Minibinder design against a Gemmatimonadota eL8/eL30/eS12/Gadd45 domain protein

The starting design was a 70-residue minibinder that rested two helices against its target, a ribosomal protein eL8/eL30/eS12/Gadd45 domain-containing protein from Gemmatimonadota. All structures and binding outcomes here were computed from models of the complex, not measured.

Target sequence: MIGMDAAQQRKLVGLIGLGVRGRGAIIGVQQVREAARRGKLHLAIAAPDASSNSLEKVLPLLHARGITVVAGPSAVELGSAAGREATAVIGIVDKGLAKGIRALSLGPMPDTRRDGEELG

Starting design: SEEEEKKEEQEEEKREHLAHFRTVGKQIIALLESGDTSPAAQAQLAFNIKNYGTLMRQFEARMAAYAAAQ

Computed backbone of the complex, before any changes:
Amino acid sequence: MIGMDAAQQRKLVGLIGLGVRGRGAIIGVQQVREAARRGKLHLAIAAPDASSNSLEKVLPLLHARGITVVAGPSAVELGSAAGREATAVIGIVDKGLAKGIRALSLGPMPDTRRDGEELG
Amino acid sequence: SEEEEKKEEQEEEKREHLAHFRTVGKQIIALLESGDTSPAAQAQLAFNIKNYGTLMRQFEARMAAYAAAQ
């Protein structure tokens, strides 16, 4: 079984911890559903080993709302990143944090803007 | 009524699952077309494929049950 690569996992775990401490992240299926309905979520992270029942409660709603969902580490590791027990999903309410996580994980980013910005 | 509420919930559930399948299907195709074989891309592809298939089978079963009840 192919798992998440260790470097990616470390960076993602760090960003999640930062988000939880800064109140930029929401933990758990019910809280994520509520935040999605209120338009507060910019991204979600789902554990690949979460139960199909848990994923069915969140993935359709998140996708109907246009919220990007990235594959995270296992539910145990995702929960541990948040200082919690095993967790199926974490939602990101902070825009900057969501942008950082998207760039790390997937991310058809438009173009690379390094030194020279076109809007000058 | 309760019957109208139940129908509305079923229709919302259908819309949500259709949005899910469209989104994940597009992501699978985009990943395959990109040729990106990095571990991160492979993990995302595997996650998307699993969730597409699993939730599709659950949704098909639910729709068949709705049809049988009518």
């Amino acid at each position: 079984m192919i798992g998440m690569d260790a470097a990616q996992q470390r960076k993602l775990v760090g960003l999640i911890g930062l988000g939880v401490r800064g109140r930029g992240a929401i933990i758990g299926v019910q809280q994520v559903r509520e935040a999605a309905r209120r338009g507060k979520l910019h991204l979600a992270i789902a554990a690949p080993d979460a139960s199909s029942n848990s994923l069915e409660k969140v993935l359709p709603l998140l996708h109907a709302r246009g919220i990007t969902v990235v594959a995270g580490p296992s539910a145990v590791e995702l929960g541990s990143a948040a200082g919690r027990e095993a967790t199926a999903v974490i939602g990101i309410v902070d825009k900057g944090l969501a942008k950082g996580i998207r760039a790390l994980s997937l991310g058809p980013m438009p173009d690379t803007r390094r030194d020279g910005e076109e809007l000058g | 009524s309760e019957e109208e509420e139940k129908k509305e919930e079923q229709e919302e559930e259908k819309r949500e699952h259709l949005a899910h399948f469209r989104t994940v299907g597009k992501q699978i195709i985009a990943l395959l077309e990109s040729g990106d074989t990095s571990p991160a891309a492979q993990a995302q592809l595997a996650f998307n494929i699993k969730n597409y298939g699993t939730l599709m089978r659950q949704f098909e079963a639910r729709m068949a049950a709705y049809a049988a009840a009518q």

The binder's first helix lay along a helical stretch of the target from Glu56 to Ala64. Its second helix met the same stretch and reached across to a neighboring patch formed by the target's Pro48 loop and strand residues Ala46, Val69 and Ala71. Each trial altered the working design, meaning the best so far, and was compared with it.

Trial 1 made p.Phe47Ile/p.Lys50Tyr in the second helix. Phe47 had rested on the target's Ala46, Pro48, Val69 and Ala71, and Lys50 had hydrogen-bonded to the Pro48 backbone. Predicted binding was far weaker. The variant could not be placed reliably, and either the lost ring or the lost lysine bond could have been responsible.

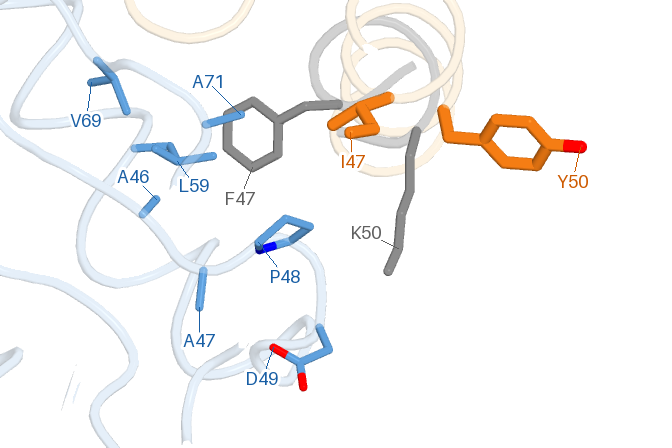
Replacements p.Phe47Ile/p.Lys50Tyr laid onto the earlier pose near target Ala46, Pro48, Val69 and Ala71, with old side chains gray, new ones orange and target residues blue. Only one of the repeated predictions is pictured each time, with dashes for its possible hydrogen bonds; the text goes by what most predictions agree on, which may be fewer bonds.

Trial 2 introduced p.His17Tyr/p.Ile49Val. His17, in the first helix, had hydrogen-bonded to target Glu56 and leaned on Pro60, while Ile49 in the second had no steady target contact. The pair came out behind in the prediction. Its position was uncertain, but the longer tyrosine may have been unable to reproduce histidine's bond.

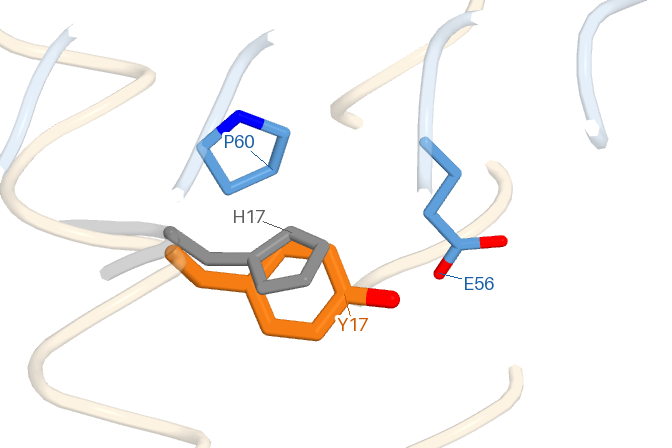
Replacement p.His17Tyr laid onto the earlier pose beside target Glu56 and Pro60.

Trial 3, p.His17Phe/p.Phe47Val, changed the histidine bonded to target Glu56 and the ring on the strand patch. It was expected to be a much weaker binder. No dependable pose emerged. Phenylalanine cannot make histidine's hydrogen bond and valine covers less surface than a ring, so both helices may have lost their hold.

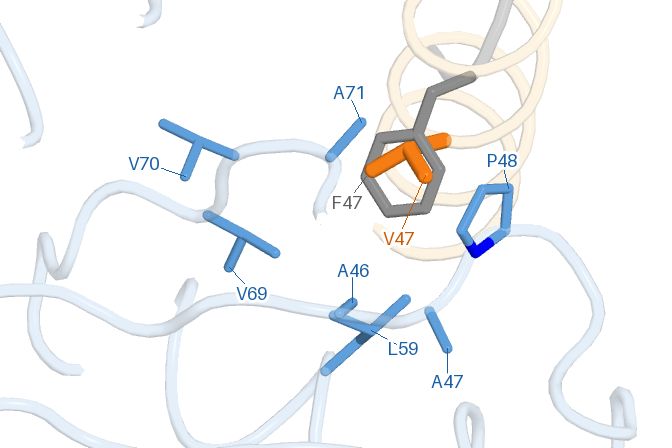
Replacement p.Phe47Val near target Ala46, Pro48, Val69 and Ala71.

Trial 4 combined p.Ala40Ser/p.Phe47Val. Ala40, in the second helix, had only grazed the target's Gln8 and Ser105, whereas Phe47 covered the strand patch. The combination was predicted to be severely damaging, and its placement was unresolved. Since Ala40 was peripheral, shrinking position 47 seemed the likelier cause.

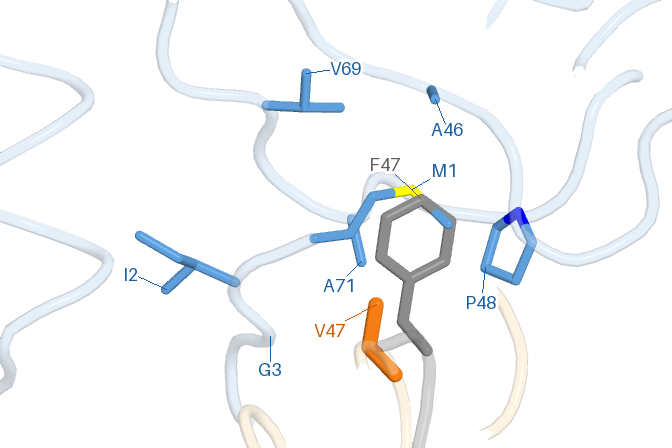
Replacement p.Phe47Val with target Ile2, Ala46, Pro48, Val69 and Ala71.

In trial 5, p.Gln44Asn/p.Phe47Leu altered that ring and a glutamine one turn away, which had hydrogen-bonded to the target's Ala71 backbone and touched Leu106. The variant fell far behind in the prediction. It had no trustworthy pose. Asparagine has less reach than glutamine, and leucine lacks a flat face, so either could have loosened the fit against the strands.

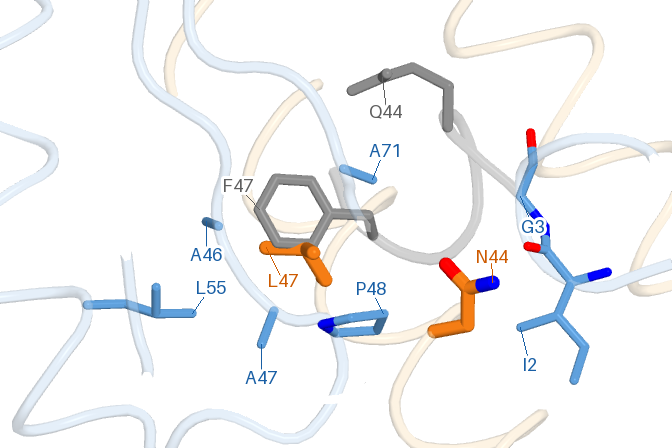
Replacements p.Gln44Asn/p.Phe47Leu near target Ala46, Pro48 and Ala71.

Trial 6 tested p.Glu16Asp/p.Phe47Lys. Glu16, in the first helix, had lain against target Pro60, Leu61 and Ala64, and Phe47 against the strand patch. These replacements were expected to reduce affinity sharply. The model gave no clear placement, though both plausibly brought charge too close to nonpolar surface.

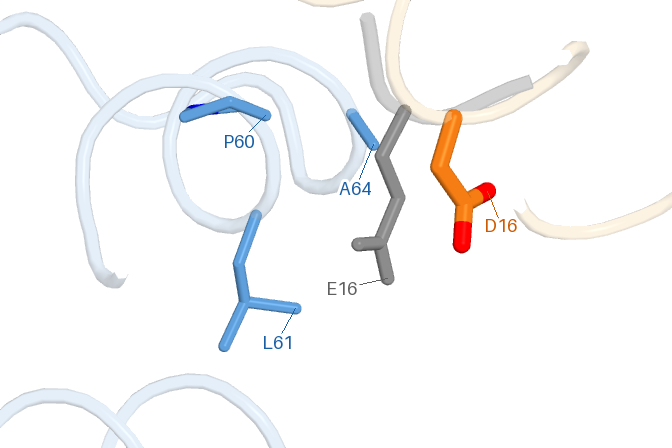
Replacement p.Glu16Asp laid onto the earlier pose by target Pro60, Leu61 and Ala64.

Trial 7 made p.Glu16Met/p.Arg62Lys, changing the residue on target Pro60, Leu61 and Ala64 and a second-helix arginine salt-bridged to target Glu56. Predicted binding was about the same, and the working design stayed. Methionine kept the same neighbors and lysine kept the bridge. This suggested that length mattered more than charge at 16, and that either basic residue served at 62.

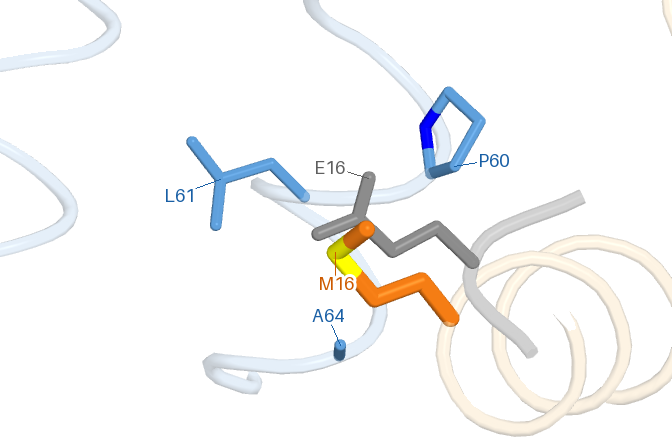
Replacement p.Glu16Met against target Pro60, Leu61 and Ala64.

Trial 8 paired p.Phe47Leu/p.Leu55Glu. Phe47 had covered the strand patch, and the binder's Leu55, also in the second helix, had nestled against target Leu55, Glu56, Leu59 and Pro60. A much weaker binder was expected. The pose was unreliable, but besides losing the ring, the variant probably put an acid among nonpolar residues and next to the target's own Glu56.

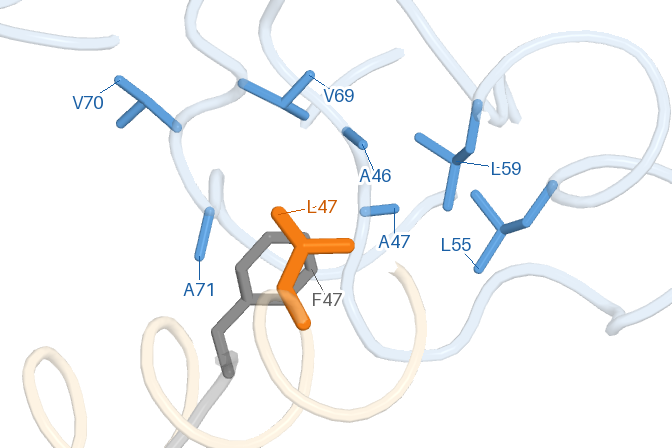
Replacement p.Phe47Leu near target Ala46, Leu55, Leu59, Val69 and Ala71.

Trial 9 introduced p.Asn51Leu/p.Leu55Ile. Both second-helix residues had touched target Leu59, with the leucine also meeting target Leu55, Glu56 and Pro60. Together they were predicted to be very damaging. Without a credible pose the cause stayed open, although reshaping neighboring side chains might have crowded Leu59.

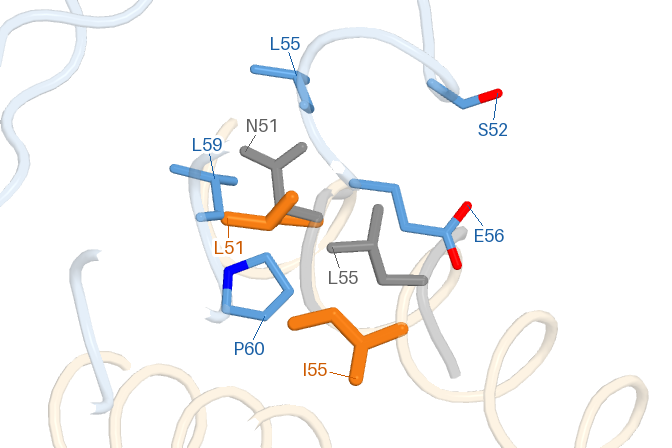
Replacements p.Asn51Leu/p.Leu55Ile laid onto the earlier pose near target Leu55, Glu56, Leu59 and Pro60.

In trial 10, p.Leu55Ile/p.Gln58Arg changed the same leucine and a glutamine one turn later that had leaned on target Glu56. The variant came out far ahead in the prediction and became the working design. Ile55 sat against target Glu56 and Leu59, while Arg58 touched Ser52 and formed a salt bridge with Glu56. The binder's Gln44 also gained a bond to the target's Val69 backbone and contact with Val70. Charge pairing, a better seating of the helix or both may have helped. Isoleucine's presence here pointed to p.Asn51Leu as the likelier problem in trial 9.

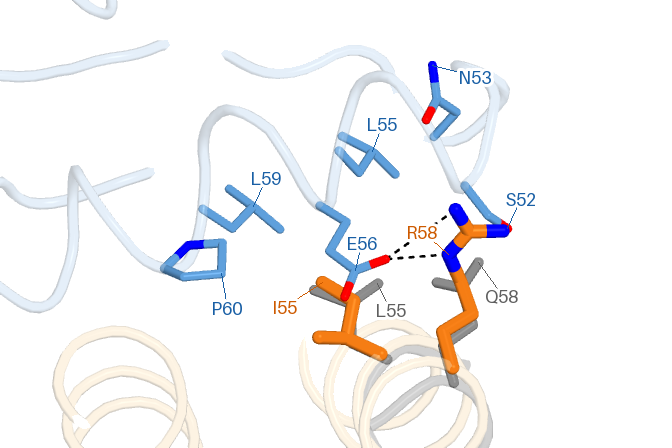
Replacements p.Leu55Ile/p.Gln58Arg beside target Ser52, Glu56 and Leu59.

Trial 11, p.Gln44Ser/p.Arg58Gln, replaced the glutamine bonded to the target's Val69 and Ala71 backbone and the arginine bridged to Glu56. The pair was predicted to be tolerated, with no real gain, and was not kept. Ser44 only brushed target Pro108, and Gln58 hydrogen-bonded to Glu56. The binder shifted, its His20 took over from His17 in bonding to Glu56, and its Phe47 reached target Leu55. That rearrangement may have compensated, suggesting that neither Gln44 nor Arg58 was indispensable.

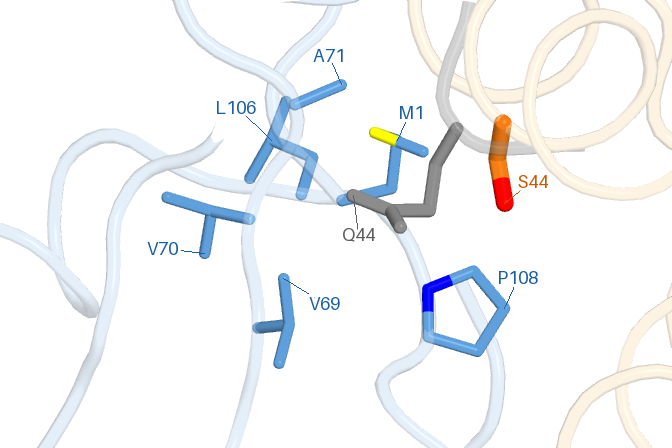
Replacement p.Gln44Ser with target Val69, Val70, Ala71 and Pro108.

Trial 12 made p.Thr54Ile/p.Met56Arg in the second helix. Thr54 had just skimmed target Ser52, and Met56 had no lasting target contact. The replacements were expected to enhance affinity and were carried forward. Ile54 still only skimmed Ser52 and Arg56 found no steady partner, so the contacts did not explain the gain.

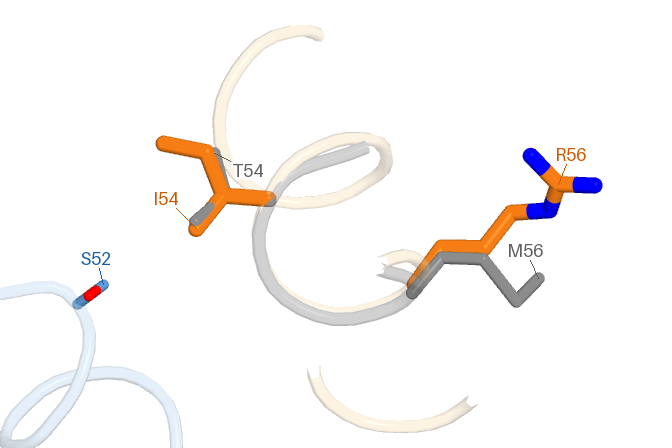
Replacements p.Thr54Ile/p.Met56Arg with target Ser52.

Trial 13 tested p.Ile55Leu/p.Arg58Tyr. Ile55 had rested on target Glu56 and Leu59, and Arg58 had touched Ser52 and paired with Glu56. Predicted binding was much weaker, and no convincing pose was found. Since glutamine had been tolerated at 58, lost charge alone seemed insufficient, leaving tyrosine's bulk or the return to leucine as possible causes.

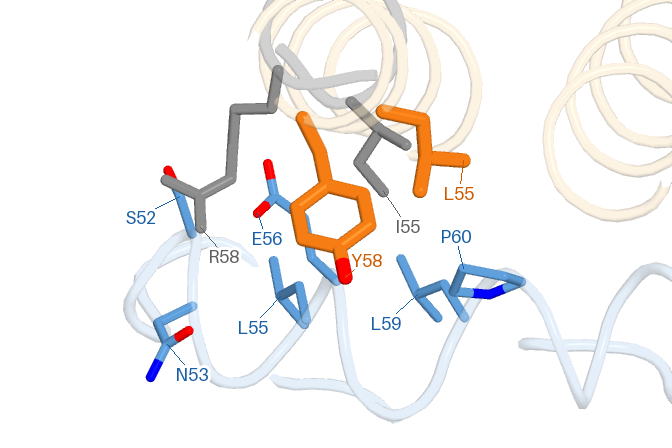
Replacements p.Ile55Leu/p.Arg58Tyr near target Ser52, Glu56 and Leu59.

Trial 14 introduced p.Val24Thr/p.Phe47Tyr. Val24, in the first helix, had lightly touched target His63, and Phe47 now spanned Ala46, Pro48, Leu59, Val69 and Ala71. The variant was expected to be a weaker binder. Thr24 remained marginal, but the pose moved, leaving Tyr47 on target Ile2, Pro48 and Ala71 and costing the binder's Gln44 its Ala71 bond and Val70 contact. The added hydroxyl may have suited the nonpolar patch poorly.

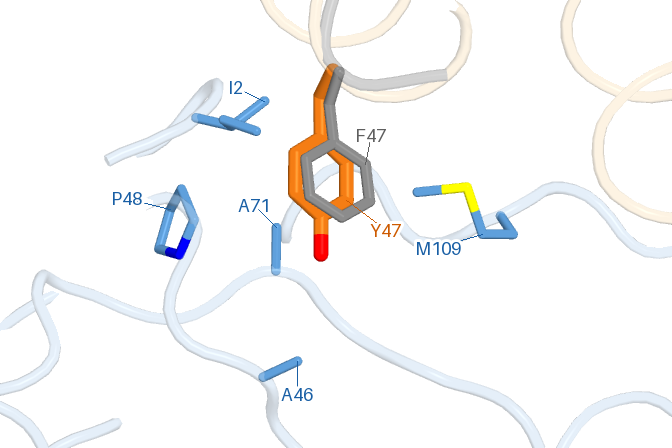
Replacement p.Phe47Tyr, with the old binder laid onto the new pose, near target Ile2, Pro48 and Ala71.

In trial 15, p.Lys7Glu/p.Ala40Gln changed a first-helix lysine without steady target contact and the alanine at the edge of target Gln8 and Ser105. Predicted binding was essentially unchanged, so neither was adopted. Glu7 found no partner, and Gln40 merely grazed Gln8, Leu104 and Ser105, consistent with both lying outside the main interface.

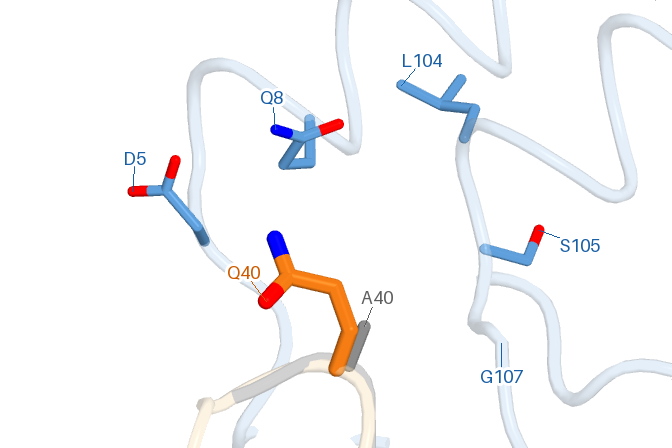
Replacement p.Ala40Gln near target Gln8, Leu104 and Ser105.

Trial 16 combined p.His20Trp/p.Ala43Met. His20, in the first helix, had lain on target Leu59, Pro60 and His63 and hydrogen-bonded to the last, while Ala43 in the second had brushed Ile2 and Ala71. The pair was expected to reduce affinity greatly. The binder's placement was doubtful, and either larger side chain might have held the surfaces apart.

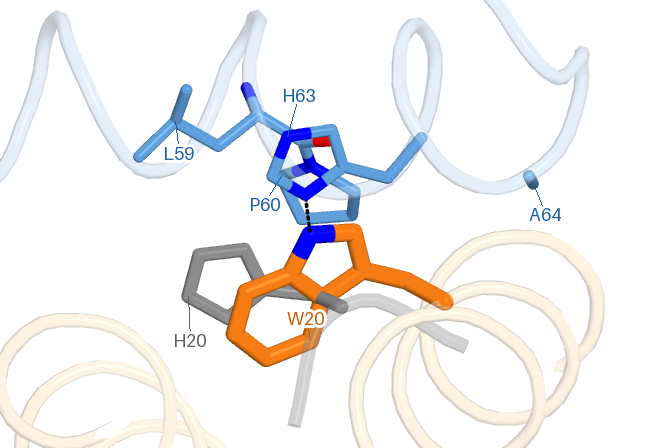
Replacement p.His20Trp beside target Leu59, Pro60 and His63.

Trial 17, p.His20Arg/p.Phe47Trp, replaced the histidine on target Leu59, Pro60 and His63 and the ring on the strand patch. It came out far behind in the prediction, with no settled pose. Arginine may have fitted the largely nonpolar site poorly, and tryptophan may have been too broad for phenylalanine's space.

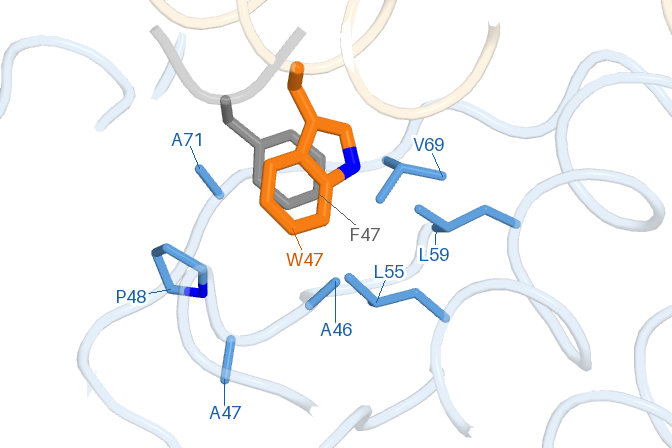
Replacement p.Phe47Trp near target Ala46, Pro48, Leu59, Val69 and Ala71.

Trial 18 made p.Glu11Arg/p.His20Tyr in the first helix. Glu11 had no steady target contact, and His20 had rested on target Leu59, Pro60 and His63, bonding to the last. The pair was predicted to be advantageous and entered the working design. Tyr20 kept those neighbors without the hydrogen bond, and the binder's Val24 settled against His63. Arg11 found no partner, so the likelier explanation, though not isolated, was a ring that covered more surface than histidine without tryptophan's width.

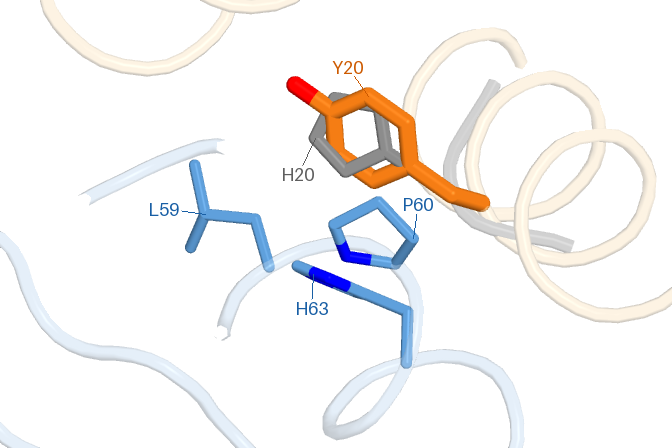
Replacement p.His20Tyr against target Leu59, Pro60 and His63.

Trial 19 tested p.Phe47Met/p.Ile55Leu. Phe47 had by now been touching target Ala46, Pro48, Leu55, Leu59 and Ala71, and Ile55 target Glu56 and Leu59. Predicted binding was weaker. Met47 kept Ala46, Pro48 and Ala71 but lost the target's leucines, while the binder's Leu55 regained its original neighbors. The binder's His17 also lost its bond to target Glu56, and its Glu13 drew near that like charge. Thinner packing and poorer charge matching may both have contributed.

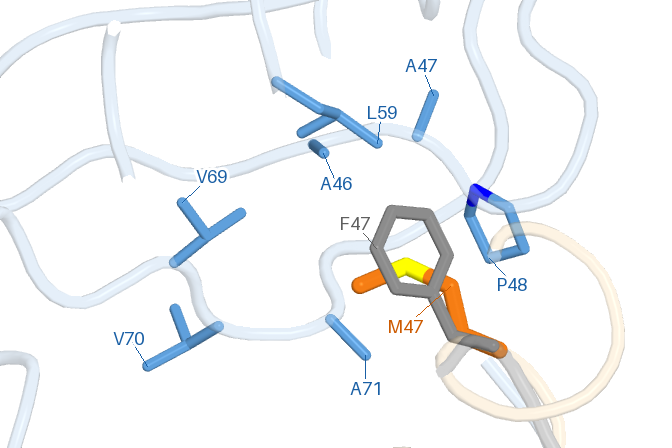
Replacement p.Phe47Met near target Ala46, Pro48, Leu59 and Ala71.

The best design overall was the one from trial 18, carrying p.Glu11Arg/p.His20Tyr/p.Thr54Ile/p.Leu55Ile/p.Met56Arg/p.Gln58Arg. Its predicted binding was far stronger than that of the starting design, and its interface was modeled with confidence.

Final design: SEEEEKKEEQREEKREHLAYFRTVGKQIIALLESGDTSPAAQAQLAFNIKNYGIIRRRFEARMAAYAAAQ

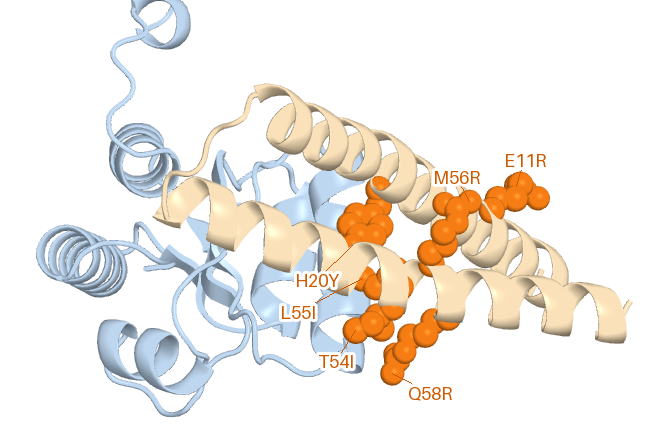
The whole final complex, with the target pale blue, the binder pale orange and side chains that differ from the start shown as orange spheres.

The predictions favored a binder that covered the target's nonpolar surface closely and offered polar partners to Glu56. Phenylalanine at binder position 47 was the most consistent preference, spanning the target's strands, Pro48 loop and helix leucines. Every variant that replaced it came out behind, although each also carried another replacement. Against target Leu59, Pro60 and His63, the favored arrangement was tyrosine at binder position 20, isoleucine at 55 and the small, polar asparagine at 51, with a long side chain at 16 reaching Leu61 and Ala64.

Around target Glu56, the predictions favored hydrogen-bonding or basic side chains: histidine at binder position 17, arginine or glutamine at 58, and arginine or lysine at 62. The binder's Gln44 and Lys50 added bonds to the target backbone, though Gln44 could be given up in a shifted pose. With the caution that all were tested in pairs, the choices to avoid were anything but phenylalanine at 47, tryptophan or arginine at 20, phenylalanine or tyrosine at 17, leucine at 51, tyrosine at 58 and an acid at 55.